Substitutions in a nanobody modelled against a DUF3024 protein

The starting design is a 119-residue nanobody modelled against a DUF3024 domain-containing protein from Alphaproteobacteria. Every structure and outcome here is a computed prediction, with nothing measured in a laboratory.

Target sequence: MDGPLPQEKALITAACQQFIDDVLKPRFLRVVRPTEFNYPVDIQGKWHGARYRFIQRYRSGSSDSLGAEFDAAFVRLDWTGPDRFDIQWRRHTGSWIRLYRGKTLAQALKQIETDEILQPL

Starting nanobody: EVQLVESGGGLVQAGGSLRLSCAASGFTVSRYLVGWYRQAPGKQRVVVASIEGLDFTDYPDSVKGRFTISRDNAKNTVYLQMNSLKPEDTAVYYCAKGNPGGPEDVDHWGQGTQVTVSS

Predicted starting complex, target first:
């Protein structure tokens, strides 16, 4: 199975967007305060195949690249069947490490909420 | 205020060992990419070890098997154990905090500690 059926995909998308809006943004983007370094400005979710990535957007405060924006995925949900996901963490190298297997969507979102390694900086 | 304070450098004979310490304040070492860099006279500063996440580490081939990065999260301190030292390891060693959003970017450097390996 290459990915969730359209109805499940829509439900996953809506639940993840609600999680971004109600849990992640208030906690990690409470007040955007520009610095001379990279600072967070947004959190988004994006599909790529059967995988849903949570992405933090950063803006540079460095004089060399002032105002440039960068996207950094920090956690990924890999759909493995109806309401079943593996949870992947992204290393600074770009490599993904599977930390949890066989979670329902609700369990996966709770894991992101409670496990600091799965949370954005 | 982010601060990184290196210690443990010195003069050592080739084949010897040194352990460098990096005491960090103003951030939590377990939440960020932290690395050791070195700069030999007349050369650019280059990474020699990095640590992040659940103690995932990376090393360039020139030091792999000889250098080990580690951390003590309770002390907010990062270490570099250097074994089988060679004269070409002579450099100023810097502790560095990674800049979020870009794995190659450093946002804070320590003052550095000199390591000199005599033949």
């Amino acid at each position: 199975m290459d990915g969730p059926l359209p109805q499940e995909k829509a439900l996953i998308t809506a639940a993840c967007q609600q999680f971004i809006d109600d849990v992640l943004k208030p906690r990690f983007l409470r007040v955007v305060r520009p610095t001379e370094f990279n600072y967070p400005v947004d959190i988004q979710g994006k599909w790529h195949g059967a995988r849903y990535r949570f992405i933090q957007r950063y803006r540079s405060g460095s004089s060399d690249s002032l105002g440039a924006e960068f996207d950094a995925a920090f956690v990924r949900l890999d759909w493995t069947g109806p309401d079943r996901f593996d949870i992947q963490w992204r290393r600074h190298t770009g490599s993904w490490i599977r930390l949890y297997r066989g979670k329902t969507l609700a369990q996966a979102l709770k894991q992101i909420e409670t496990d600091e390694i799965l949370q954005p900086l | 205020e982010v601060q990184l304070v290196e210690s443990g450098g010195g003069l050592v004979q080739a084949g010897g060992s040194l352990r460098l310490s990096c005491a960090a304040s103003g951030f939590t070492v377990s939440r960020y990419l932290v690395g050791w860099y070195r700069q030999a006279p007349g050369k650019q500063r280059v990474v020699v070890a990095s640590i992040e996440g659940l103690d995932f580490t990376d090393y360039p081939d020139s030091v792999k098997g000889r250098f080990t990065i580690s951390r003590d999260n309770a002390k907010n301190t990062v270490y570099l154990q250097m074994n089988s030292l060679k004269p070409e390891d002579t450099a100023v060693y810097y502790c560095a905090k990674g800049n979020p959003g870009g794995p190659e970017d450093v946002d804070h450097w320590g003052q550095g500690t000199q390591v000199t390996v005599s033949s």

Numbering runs sequentially along each chain, without an antibody scheme. In the binder's CDR2 loop, E52 and F56 lie against a target strand carrying W89 and R91, and E52 and D58 form salt bridges to that arginine. Binder L54 meets the target's helical I117. From CDR1, Y32 and L33 rest on target loop residues L121 and H92, while CDR3 reaches target F37, N38, Y58 and H92. Each mutant is made from, and compared with, the best design so far, called the baseline.

Q: Binder D55, in CDR2, has no steady contact with the target. Is D55S predicted to be beneficial, detrimental or neutral?

A: Detrimental. The mutant cannot be placed on the target with confidence. Direct contacts do not explain this, though aspartate may help shape the loop.

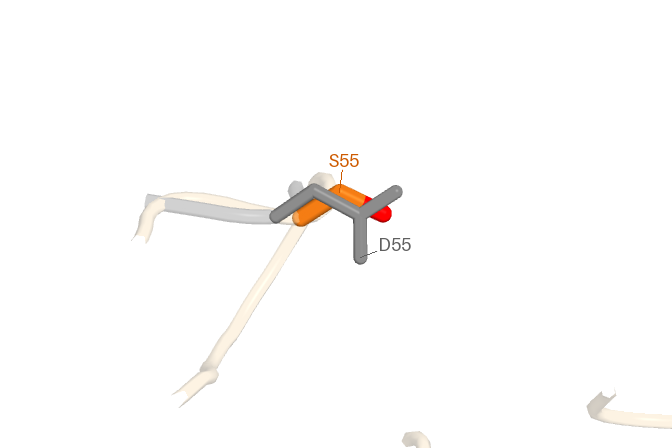
D55S is shown with the old side chain gray and the new one orange; target residues, blue in close-ups, are too distant to appear. Each close-up shows one of several predicted models, with close polar atoms joined by dashes; only those that persist from model to model count as bonds in the text.

Q: Binder F56 lies against target W89, R91 and I97, its neighbour T57 grazes R91, and R31 in CDR1 brushes target E116, P120 and L121. Would swapping the baseline for R31L/F56M/T57E improve predicted binding?

A: No, it is a large setback, with no reliable pose. Losing the aromatic ring may matter, but the substitutions cannot be judged separately.

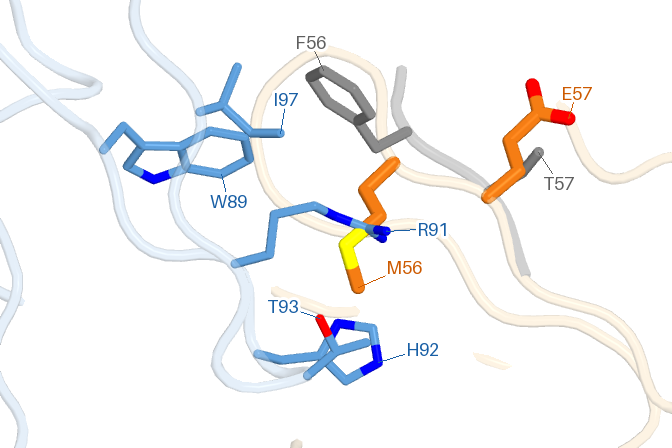
F56M and T57E are overlaid on the earlier pose, beside target W89, R91 and I97.

Q: In CDR2, binder G53 only skims target W89 and I117. In CDR3, P103 meets target H92 and D107 meets target F37. With G53I/P103L/D107E, is modelled binding stronger or weaker?

A: Stronger, and this becomes the baseline. I53 now nestles against W89 and I117, binder L54 also reaches W89, and L103 and E107 keep their predecessors' partners. Binder E52 loses a hydrogen bond to H92 but keeps the one to its backbone, while binder N99 and H108 let go of target N38 and F37. Filling a hydrophobic gap with isoleucine plausibly helps, though this mutant does not isolate it.

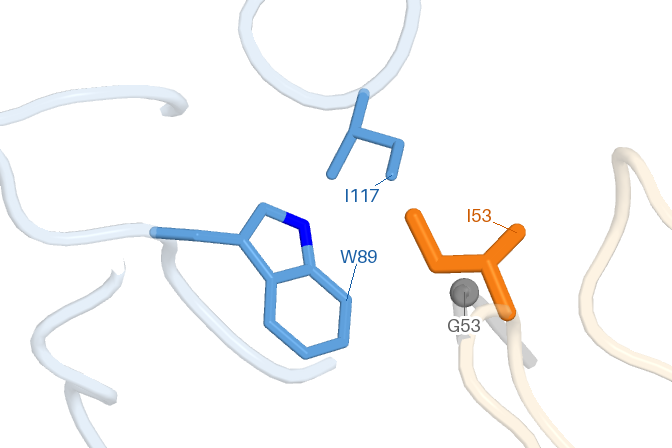
G53I is shown with target W89 and I117.

Q: Binder E107 rests on target F37. Is E107V favourable or unfavourable for predicted binding?

A: Unfavourable. Valine still contacts F37, so touching the ring seems insufficient. Glutamate's length or charge may also count.

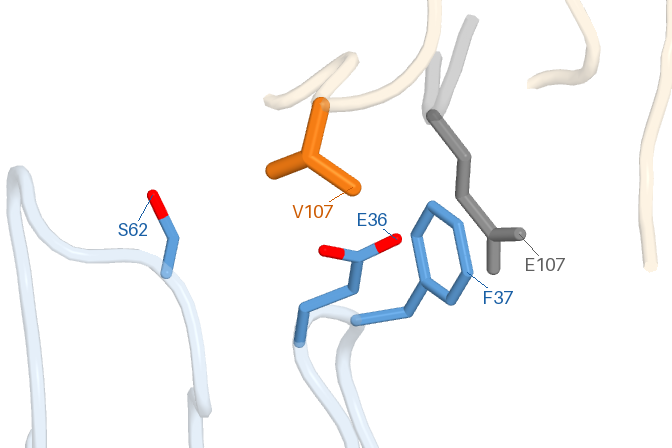
E107V is shown with target E36, F37 and S62.

Q: Binder R31 now meets target E116, and binder E107 meets F37. In CDR2, E52 lies against target W89, R91 and H92, with a salt bridge to R91 and a hydrogen bond to the H92 backbone. Which label fits R31L/E52V/E107V: beneficial, detrimental or neutral?

A: Strongly detrimental in the prediction, which settles on no convincing arrangement. Valine cannot make E52's polar bonds, a likely cost, but E107V is already harmful alone and R31L may contribute.

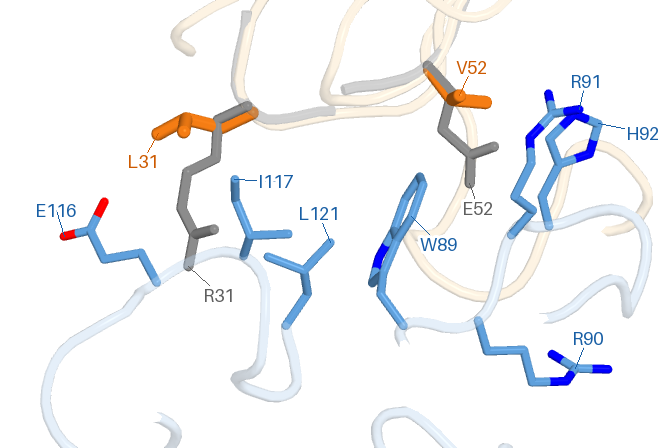
E52V and R31L are overlaid on the earlier pose, near target W89, R91, H92 and E116.

Q: Binder S50 in CDR2 grazes target H92, G101 in CDR3 grazes target F70, and F56 covers target W89, R91 and I97. Would S50G/F56N/G101R be expected to improve on the baseline?

A: No, it is a major setback, and its placement is uncertain. Small, polar asparagine is probably a poor substitute for the ring, although either accompanying change could disturb a loop.

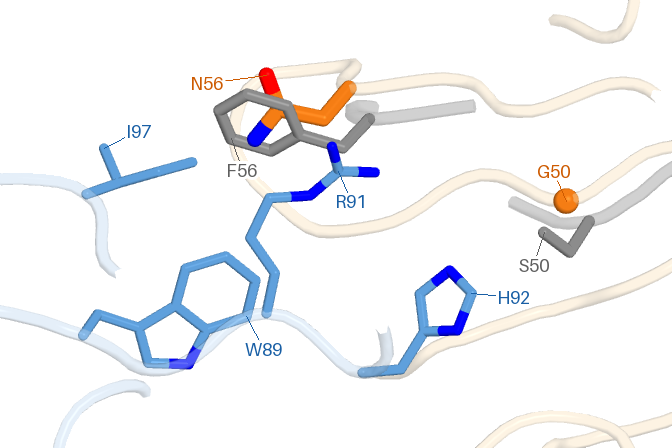
F56N and S50G are shown with target W89, R91, H92 and I97.

Q: Binder R31 contacts target E116. In CDR3, P100 sits on target Y58 and D105 hydrogen-bonds to target N38. Would R31K/P100Q/D105G give a stronger or weaker predicted binder?

A: Much weaker, with no dependable pose. Glycine cannot supply aspartate's side-chain hydrogen bond, and both CDR3 substitutions may loosen the loop. Their individual effects are unresolved.

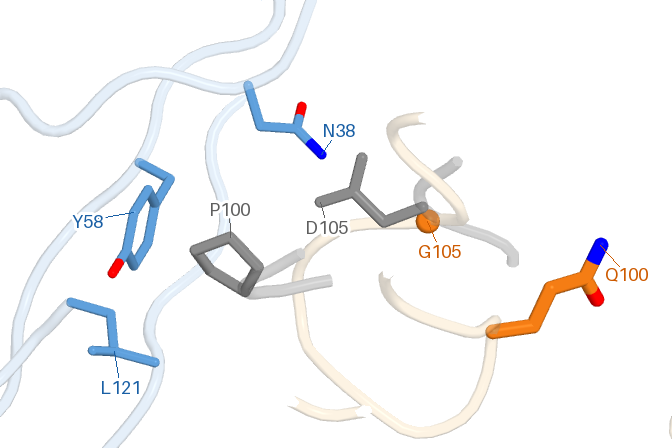
P100Q and D105G are overlaid on the earlier pose, beside target N38, Y58 and L121.

Q: Binder F56 lies on target W89, R91 and I97. Is adding a hydroxyl through F56Y favourable or unfavourable for modelled binding?

A: Neither; it looks neutral, and the baseline stays. Tyrosine keeps the same partners, and binder H108 regains target F37. The shared ring probably does the work.

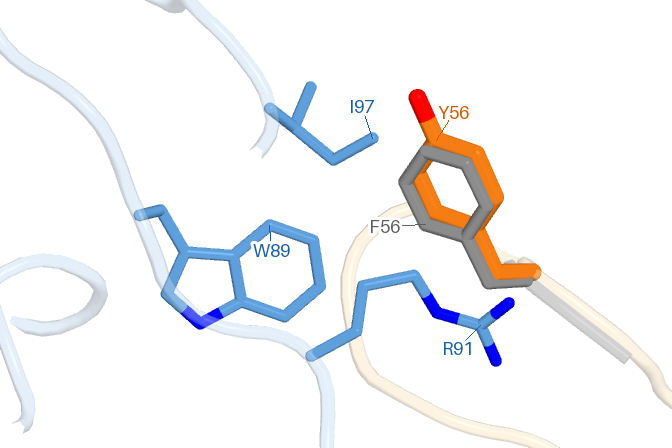
F56Y is shown with target W89, R91 and I97.

Q: Binder N99, in CDR3, now lacks a steady target contact. Is N99G beneficial, detrimental or neutral?

A: Beneficial in the prediction, and it is carried forward. Glycine makes no steady contact either, but binder P100 gains target N38 and binder H108 regains F37. A more flexible backbone may let these residues settle closer.

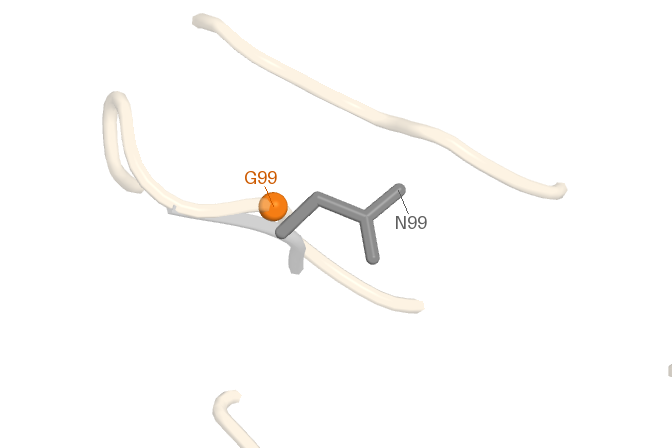
N99G is shown with no target residue near enough to draw.

Q: The adjacent binder residue, G98, also has no steady target contact. Would replacing the baseline with G98L improve predicted binding?

A: Yes, an improvement, and it joins the baseline. Leucine gains no lasting contact, so the interface does not explain the result. It might steady CDR3 from within.

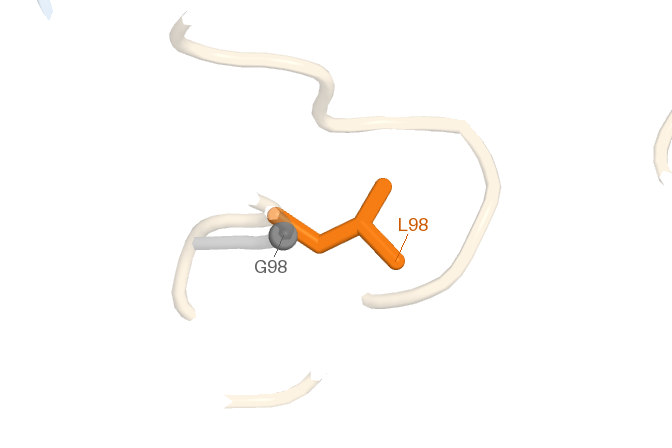
G98L is shown with no target residue in drawing range.

Q: Binder L33, in CDR1, leans on target H92. If L33G is made, is computed binding stronger or weaker?

A: Much weaker. Glycine scarcely reaches H92, and binder P100 loses a contact with target F70. Binder S50 now hydrogen-bonds to H92 and L98 presses against it, but these apparently cannot replace the original leucine's support.

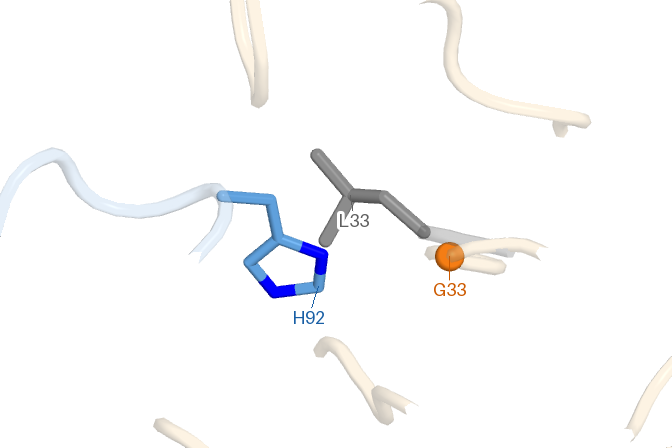
L33G is shown with target H92.

Q: Binder E107 lies against target F37. Is E107D, which restores the starting residue, favourable or unfavourable for predicted binding?

A: Very unfavourable. Aspartate keeps the charge but is one carbon shorter, and in this baseline it only brushes F37. Reach seems to matter.

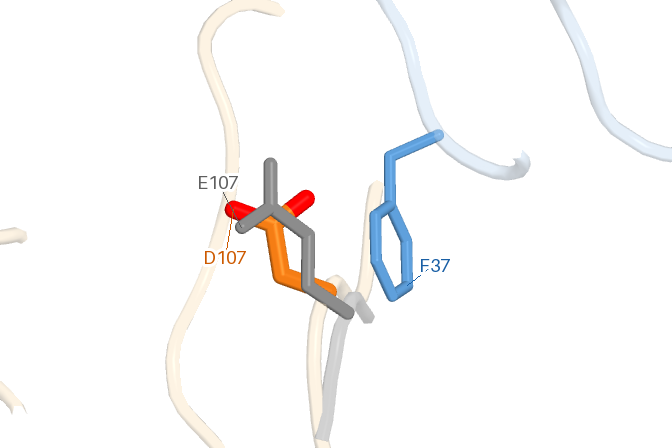
E107D is shown with target F37.

Q: Binder L54 contacts target W89, L99 and I117, binder F56 covers W89, R91 and I97, and binder L103 meets H92. Is L54V/F56E/L103S beneficial, detrimental or neutral?

A: Severely detrimental as modelled, leaving no trustworthy pose. Each substitution removes hydrophobic surface, which probably undermines the packing, but none can be singled out.

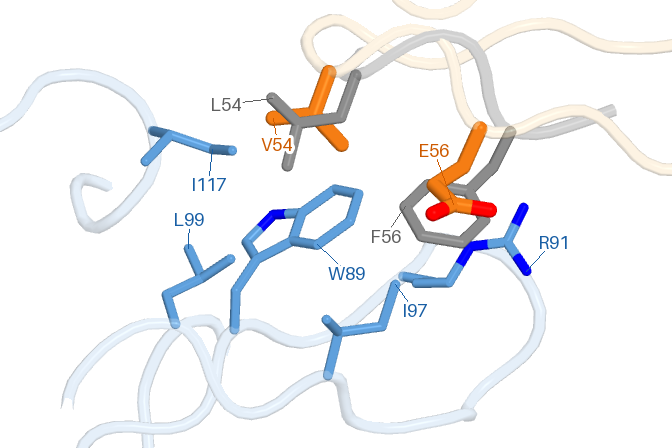
F56E and L54V are shown with target W89, R91, I97, L99 and I117.

Q: Binder F56 still rests on target W89, R91 and I97. With L98 and G99 now in the binder, would F56Y improve predicted binding?

A: No, it is a lateral change, and phenylalanine stays. Tyrosine again holds the same contacts, suggesting that its hydroxyl adds little.

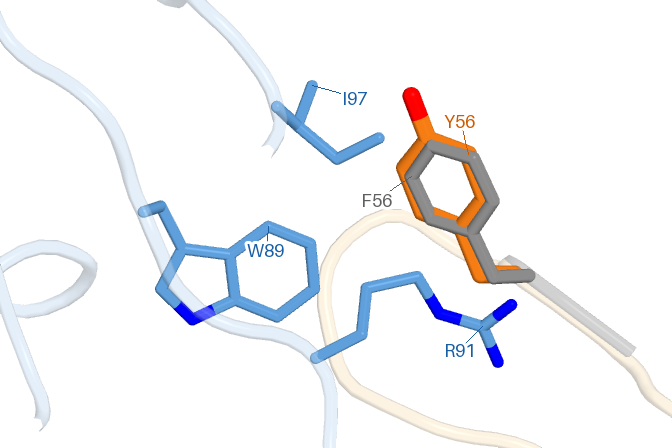
F56Y appears beside target W89, R91 and I97.

Q: Binder E107 contacts target F37. Would reversing its charge with E107R make a stronger or weaker binder?

A: Much weaker, by prediction. Arginine keeps F37 and adds a hydrogen bond to the target's N38 backbone, while binder P100 loses N38. Together with the valine and aspartate mutants, this suggests that the position benefits from both length and negative charge.

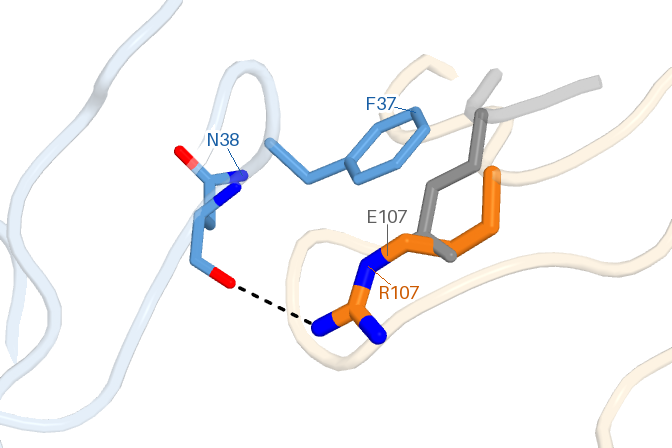
E107R is shown with target F37 and N38.

Q: Binder L33 sits against target H92. Is L33E favourable or unfavourable for modelled binding?

A: Highly unfavourable, and the binder's position becomes uncertain. Since glycine also fares badly, this site probably needs nonpolar bulk.

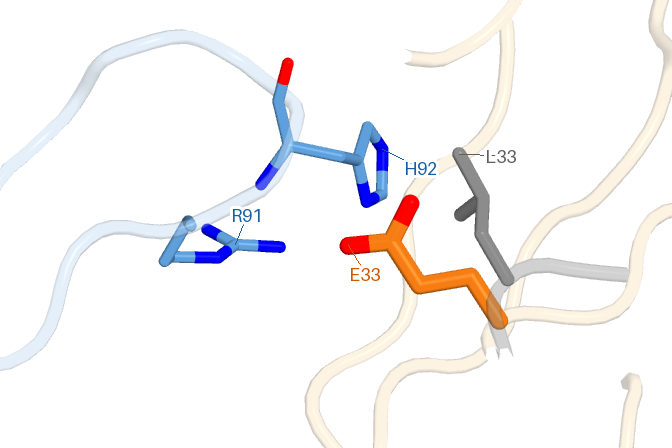
L33E is shown with target R91 and H92.

Q: Binder P100 fits against target N38, Y58 and F70. Would P100Y be expected to bind more strongly or more weakly?

A: Much more weakly in the prediction. Tyrosine keeps Y58 and reaches target L121, hydrogen-bonding to its backbone, but gives up N38 and F70. Proline's compact, rigid ring probably suits this surface better.

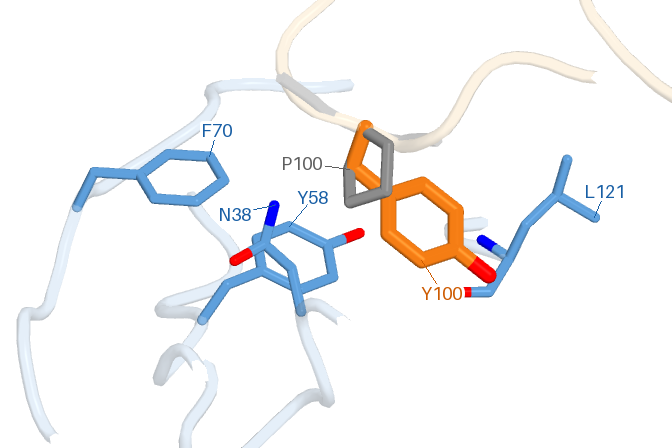
P100Y is shown with target N38, Y58, F70 and L121.

The best design overall carries G53I/G98L/N99G/P103L/D107E. It is predicted to be far better than the start, with a confidently modelled interface.

Final nanobody: EVQLVESGGGLVQAGGSLRLSCAASGFTVSRYLVGWYRQAPGKQRVVVASIEILDFTDYPDSVKGRFTISRDNAKNTVYLQMNSLKPEDTAVYYCAKLGPGGLEDVEHWGQGTQVTVSS

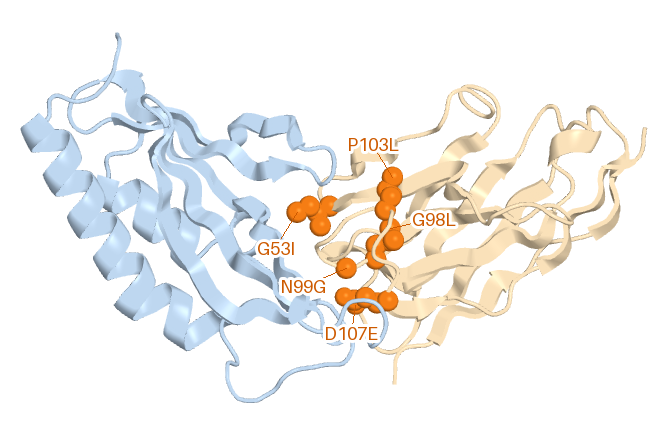
The final complex shows the target in pale blue and the binder in pale orange, with side chains that differ from the start as orange spheres.

Against this target, the predictions favour hydrophobic binder residues I53 and L54 over target W89 and I117, with phenylalanine or tyrosine at 56. Acidic E52 and D58 pair with target R91, binder R31 pairs with target E116, and leucines at 33 and 103 rest on target H92, although among these only position 33 is varied alone. In CDR3, the predictions favour leucine at 98, glycine at 99, proline at 100 against target N38, Y58 and F70, and glutamate at 107 beside target F37.

They disfavour stripping away or charging the side chain at binder position 33, serine at 55, tyrosine at 100, and valine, aspartate or arginine at 107. Combinations that remove the ring at 56 or the acid at 52 also fare badly, and an added hydrogen bond does not rescue the mutants that give up established packing.